# Minibinder variants against a bacterial antibiotic biosynthesis monooxygenase

The target is a bacterial antibiotic biosynthesis monooxygenase.

Target sequence: MYGLIGAIRATAGDRDTLMAALASRSVGMPGNEVYLIAADANDPDLVWVTESWRSREAHQASLSLPAVREAIARARPVIAGFDSQVETVPLPAPETPGTQRI

Starting binder sequence: SRMTFEAAGSADGAREYLQRRLEGVESEDADLLMWAFMGALDAHRKRERRGEPPDPAIVAELRRHFDAIVAILDQ

Folding the sequences together gives this model.
Amino acid sequence: MYGLIGAIRATAGDRDTLMAALASRSVGMPGNEVYLIAADANDPDLVWVTESWRSREAHQASLSLPAVREAIARARPVIAGFDSQVETVPLPAPETPGTQRI
Amino acid sequence: SRMTFEAAGSADGAREYLQRRLEGVESEDADLLMWAFMGALDAHRKRERRGEPPDPAIVAELRRHFDAIVAILDQ
């Protein structure tokens, strides 16, 4: 499992455009388990992206997908910068619901 | 006349320079390199905030991506 949690700062007034660009990465990214885009509740320029992947290699391979490359190209002009990016080790999703309890 | 990563004065100065030069440029390769540059910059800034010296490997990554973007811009 390979996780990423990013805080991406949009250029002023462009957060909705940034979120739409990030969302244009289509479903069906091989090995992706979670891809959640959220506006920060308080900072009008800040977007949170939470990702979980079966492996680091699956995430790296996604950067070659045409839809992902196009999404990055749409996003880049409205990104002021990355405020933070954190690597995590997600707990694996259960393949049978209810079998993974602590 | 060619801008280098070192001539930008700081890693944040290098980012600002690249953002200005990329305005109106349509290149997926440059956009991916800029994305990678911003990721390496975050790692560099984390070390700086912790009071740690620059990691030579991260600096080399920043320089490599910067130079590759400038090479595209000079075409």
């Amino acid at each position: 499992m390979y996780g990423l949690i990013g805080a991406i700062r949009a250029t002023a007034g462009d957060r909705d455009t940034l979120m739409a660009a990030l969302a244009s990465r289509s479903v069906g990214m091989p090995g992706n388990e979670v891809y959640l885009i959220a506006a920060d509740a308080n900072d009008p320029d800040l977007v949170w992206v939470t990702e979980s992947w079966r492996s680091r290699e699956a995430h790296q391979a996604s950067l070659s997908l045409p839809a992902v490359r196009e999404a990055i190209a749409r996003a880049r002009p409205v990104i002021a910068g990355f405020d933070s990016q954190v690597e995590t080790v997600p707990l694996p999703a259960p393949e049978t619901p209810g079998t993974q309890r602590i | 006349s060619r801008m280098t990563f070192e001539a930008a004065g700081s890693a944040d100065g290098a980012r600002e320079y690249l953002q200005r030069r990329l305005e109106g440029v349509e290149s997926e390769d440059a956009d991916l390199l800029m994305w990678a540059f911003m990721g390496a910059l975050d790692a560099h800034r984390k070390r700086e905030r912790r009071g740690e010296p620059p990691d030579p490997a991260i600096v080399a990554e920043l320089r490599r991506h910067f130079d590759a973007i400038v090479a595209i811009l000079d075409q």

All structures and binding effects here are computed, not measured.

## The face against target residues 69 to 80

The first trial, L32V, replaces a leucine in binder helix 2 that rests against target R69 and I72. The substitution is predicted to be strongly affinity-reducing, so the starting binder remains the parent sequence. The variant has no reliable bound structure. Valine's shorter reach and weaker preference for helices may both contribute.

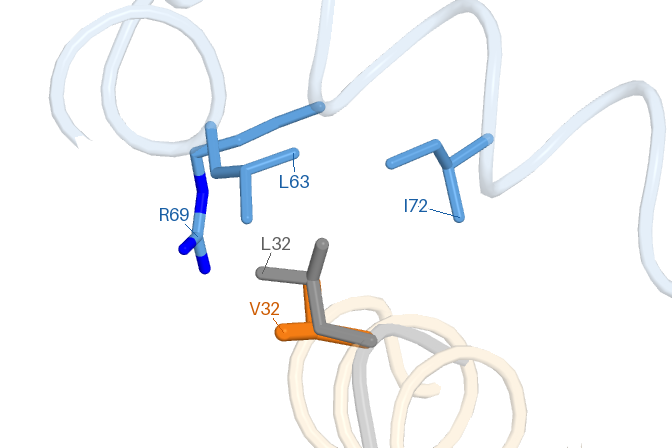
L32V overlaid on the parent pose near target L63, R69 and I72, with the old side chain gray, the new one orange and target residues blue. Each close-up shows one of several predicted models, with close polar atoms joined by dashes; some don't hold up in repeat predictions, and the text doesn't count them.

D31N removes the charge from a helix 2 aspartate that contacts target A73 and forms a salt bridge with target R76. If it goes ahead, the parent sequence is expected to be much the better binder. No dependable pose emerges, possibly because this parent relies on the salt bridge.

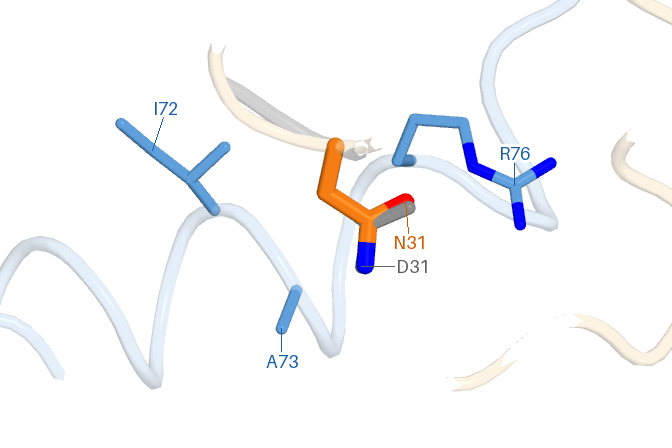
D31N overlaid on the parent pose near target I72, A73 and R76.

R15L/D31E lengthens that aspartate and replaces a helix 1 arginine hydrogen-bonded to the target A80 backbone. With both included, the binder is predicted to fall far short of the parent sequence. Its placement is uncertain. Keeping a negative charge is not enough here, though either substitution could be responsible.

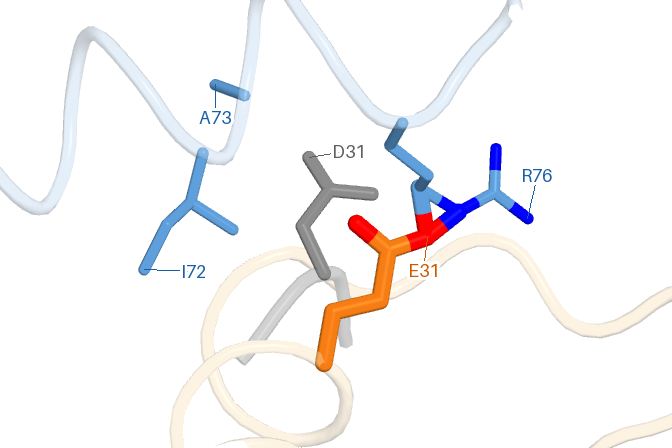
D31E beside target I72, A73 and R76.

## The target strand at F82 to Q85 and the helix at R76

D42A trims a helix 2 aspartate that lies against target S84 and Q85 and hydrogen-bonds to the Q85 backbone. The computed effect on binding is strongly positive, and this variant becomes the parent sequence. A42 sits against target F82 and S84. Binder L32 trades target R69 and I72 for L63, and binder K46 loses its bond to the target Q85 backbone. A small, helix-favoring methyl group probably fits here without the cost of burying a charge.

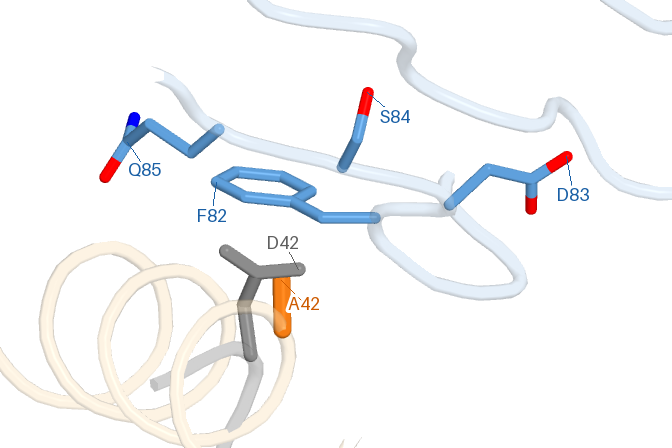
D42A beside target F82, D83, S84 and Q85.

D31S puts serine in place of the aspartate paired with target R76. Carrying it, the binder is predicted to be severely impaired relative to the parent sequence. No pose is trustworthy, and the lost charge is again a plausible cause.

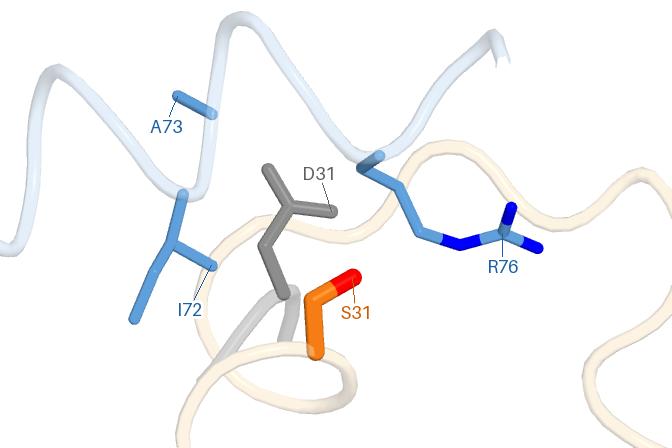
D31S beside target I72, A73 and R76.

L22T/A42N changes binder L22, which leans on target R76 and bonds to it through the backbone, and the alanine against target F82 and S84. Modelling places the pair far below the parent sequence. The contacts are unresolved, but threonine may cover R76 poorly, and asparagine may crowd the strand.

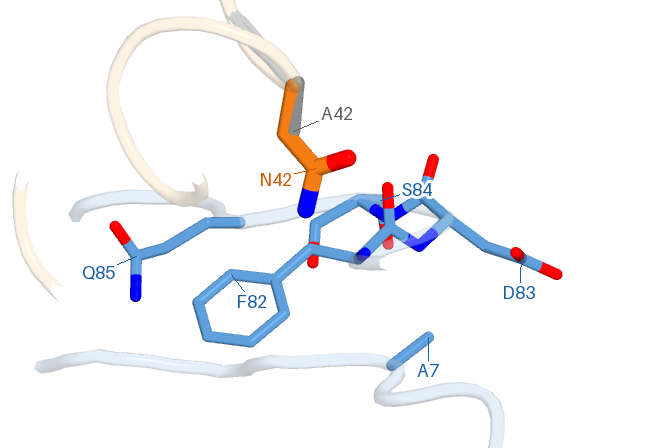
A42N overlaid on the parent pose near target F82, S84 and Q85.

M3F/A42V alters a binder loop methionine with no lasting target contact, along with the same alanine. The prediction marks the pair as sharply affinity-reducing, with no settled pose. Aspartate, asparagine and valine all appear in variants that trail alanine, suggesting limited room, although M3F may share the blame here.

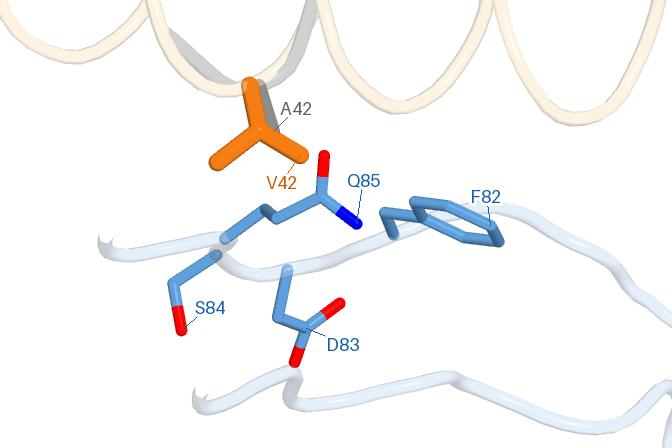
A42V overlaid on the parent pose near target F82 through Q85.

D31S/A43Q again replaces the partner of target R76, and also changes a helix 2 alanine that makes no consistent contact. With these substitutions, the binder is expected to outperform the parent sequence, and both are carried forward. S31 nestles against target I72, A73 and R76 and hydrogen-bonds to R76, as does the binder V25 backbone. Q43 bonds to the target Q85 backbone. Since D31S alone fares badly in the same parent, A43Q accounts for the reversal, perhaps by securing the strand end of the interface. Whether serine beats aspartate once Q43 is present is untested.

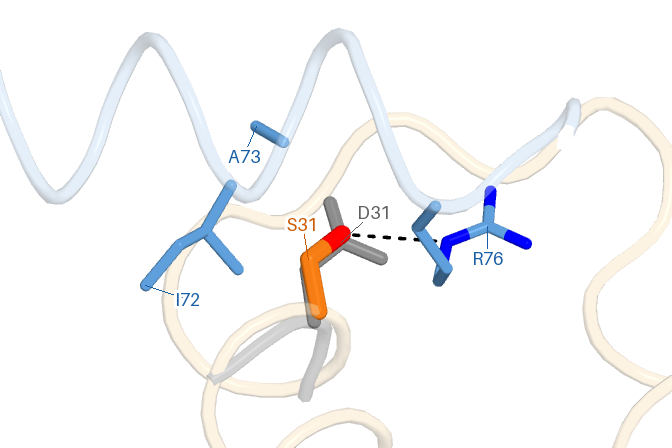
D31S, from the D31S/A43Q variant, beside target I72, A73 and R76.

## The rim around target R69 and R76

E28D/G39N shortens a binder glutamate that forms a salt bridge with target R69 near the like-charged E70, and replaces a glycine that grazes target F82 and Q85. As long as both are included, the binder is predicted to underperform the parent sequence. D28 only brushes target R69 and A73, while N39 contacts F82 and hydrogen-bonds to Q85. The lost salt bridge may outweigh the added bond, but the two effects are not separated.

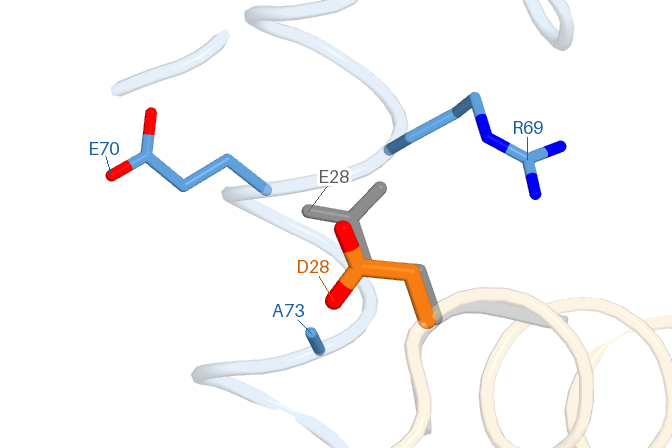
E28D beside target R69, E70 and A73.

Q19R/E28P changes the same glutamate and a helix 1 glutamine bonded to the backbone of target I79 and A80. The modelled effect on binding is strongly negative. The binder shifts, leaving R19 without a stable partner and P28 against target R76. Losing polar contacts at two separate places probably lets it slip.

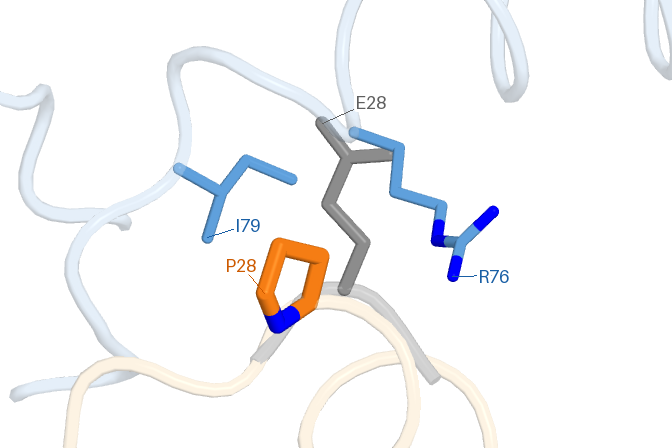
E28P near target R76 and I79, with the parent binder overlaid on the new pose.

L22Q/D29E replaces the binder leucine on target R76 and extends an aspartate that pairs with target R69. Carrying both, the binder is computed to be far weaker than the parent sequence. It cannot be placed reliably. As with threonine, a polar residue at binder position 22 may give up useful packing, though neither replacement is tested alone.

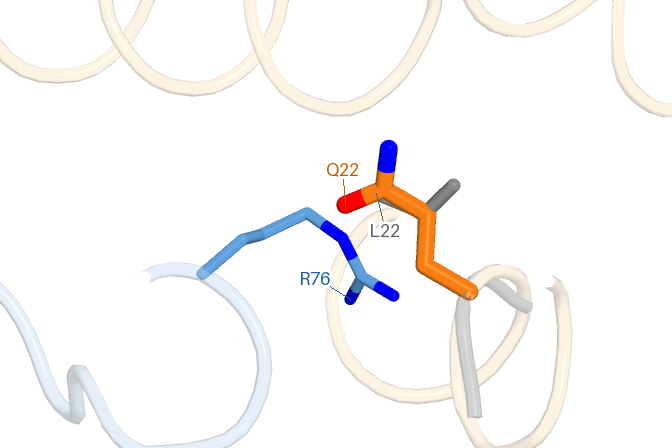
Binder L22Q overlaid on the parent pose near target R76.

## The hydrophobic center and its borders

Q19L/W35M replaces the glutamine bonded to the target I79 and A80 backbone, and a helix 2 tryptophan that touches target I8, L22, I72, I79 and F82. The prediction puts this variant far below the parent sequence. No convincing complex results. Methionine probably cannot fill the space of the broad indole ring, and a leucine side chain cannot hydrogen-bond.

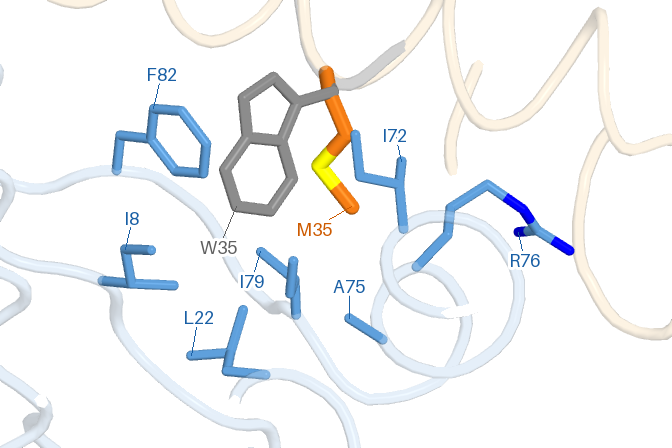
W35M overlaid on the parent pose among target I8, L22, I72, I79 and F82.

D29N/M34Q neutralizes a salt-bridge partner of target R69 and replaces a methionine lying along target R76. The pair is predicted to be heavily affinity-reducing. Its pose is undetermined, but the hold on both arginines may weaken, one through lost charge and the other through lost nonpolar contact.

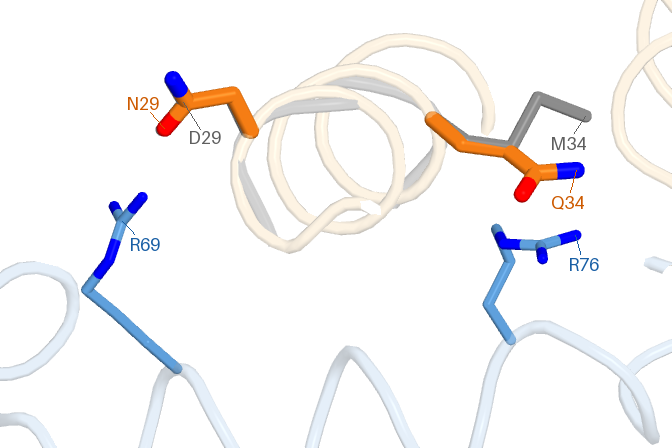
D29N/M34Q overlaid on the parent pose near target R69 and R76.

S31F/G39I enlarges the binder serine against target I72, A73 and R76 and the glycine close to target F82 and Q85. If both go ahead, the parent sequence is expected to remain the better binder by far. No clear pose is found. Either bulky side chain could prop helix 2 away from the target.

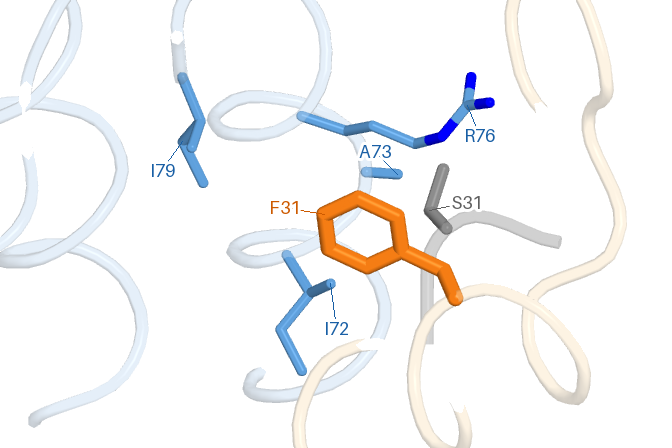
S31F beside target I72, A73, R76 and I79.

## The target segment from I79 to F82

R15F/A36Q replaces a binder arginine that now only skims target A80 and a helix 2 alanine without a regular contact. With both included, the binder is predicted to outbind the parent sequence, and it becomes the new parent. F15 lightly touches target A80 and G81, and Q36 grazes target Q60 and L63. Binder Q19 loses its bond to A80 but keeps the one to I79. These marginal contacts do not explain the gain, and neither substitution can be credited alone.

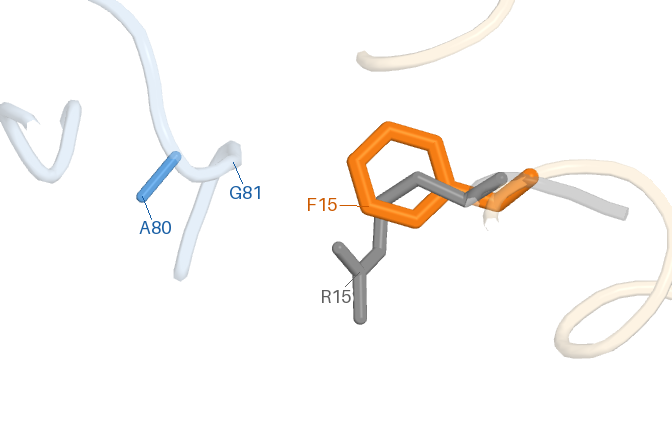
R15F beside target A80 and G81.

Q19F exchanges the glutamine bonded to the target I79 backbone for an aromatic residue. Its computed effect on binding is about neutral, and the parent sequence keeps Q19. F19 brushes target T11, I79 and A80, while binder M38 gains contact with target G81. The added packing may offset the missing hydrogen bond.

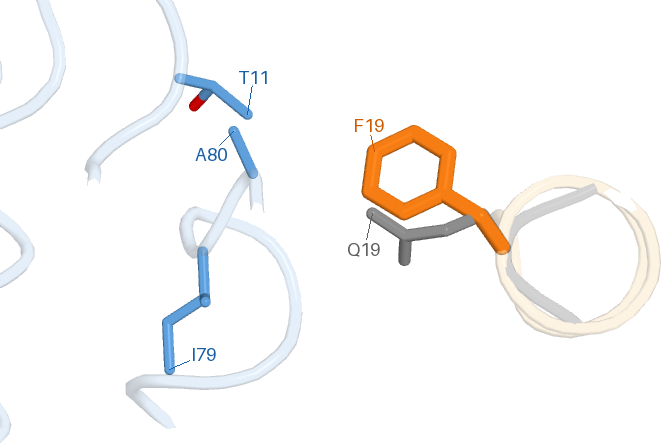
Q19F beside target T11, I79 and A80.

W35L/M38Y changes the tryptophan in the target's hydrophobic patch and the neighboring methionine on target I79 and F82. Carrying the pair, the binder is predicted to be greatly impaired relative to the parent sequence. L35 reaches only target I72 and F82. Y38 contacts target I79, G81 and F82 and bonds to the I79 backbone, while binder Q19 loses that bond. The tyrosine apparently cannot make up for the missing indole, and may carry a cost of its own.

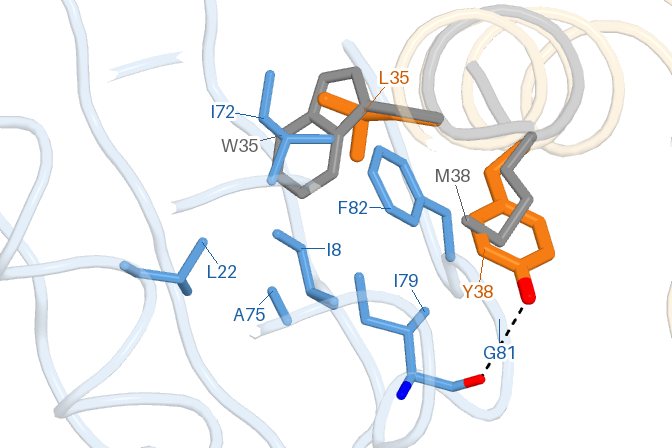
W35L/M38Y among target I8, L22, I72, I79, G81 and F82.

## The whole interface

The highest-ranked variant carries R15F/D31S/A36Q/D42A/A43Q. It is predicted to bind far better than the starting binder, and its interface is modelled with confidence.

Final binder sequence: SRMTFEAAGSADGAFEYLQRRLEGVESEDASLLMWQFMGALAQHRKRERRGEPPDPAIVAELRRHFDAIVAILDQ

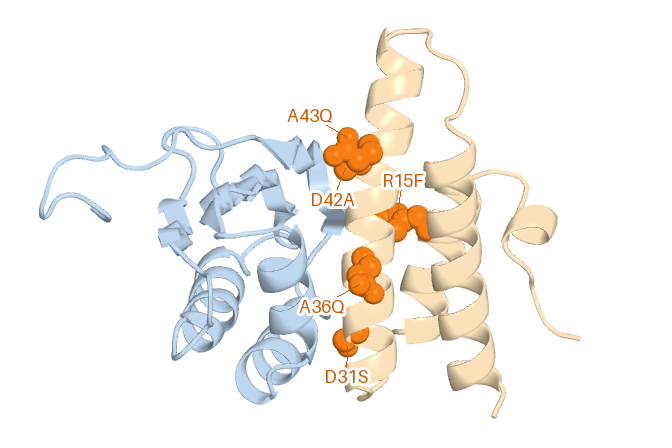
The final complex, with the target pale blue, the binder pale orange and side chains that differ from the start as orange spheres.

The predictions favor a hydrophobic center, with tryptophan at binder position 35 spanning target I8, L22, I72, I79 and F82, methionine at 38 beside it, and leucine at 32 toward target L63. Around this center, they favor the acidic binder residues E28 and D29 facing target R69, and the nonpolar binder residues L22 and M34 along target R76. Much of this support comes from paired substitutions, so individual contributions remain uncertain.

Against the target strand, the preferred arrangement is alanine at binder position 42 and glutamine at 43, reaching the Q85 backbone. Binder position 31 suits a compact polar partner for target R76: aspartate without Q43, or serine with it. F15 and Q36 are favored as a pair, and position 19 accepts glutamine or phenylalanine. The predictions argue against shrinking binder residues 32 or 35, adding bulk at 31, 39 or 42, making 22 or 34 polar, and giving up the salt bridges to target R69.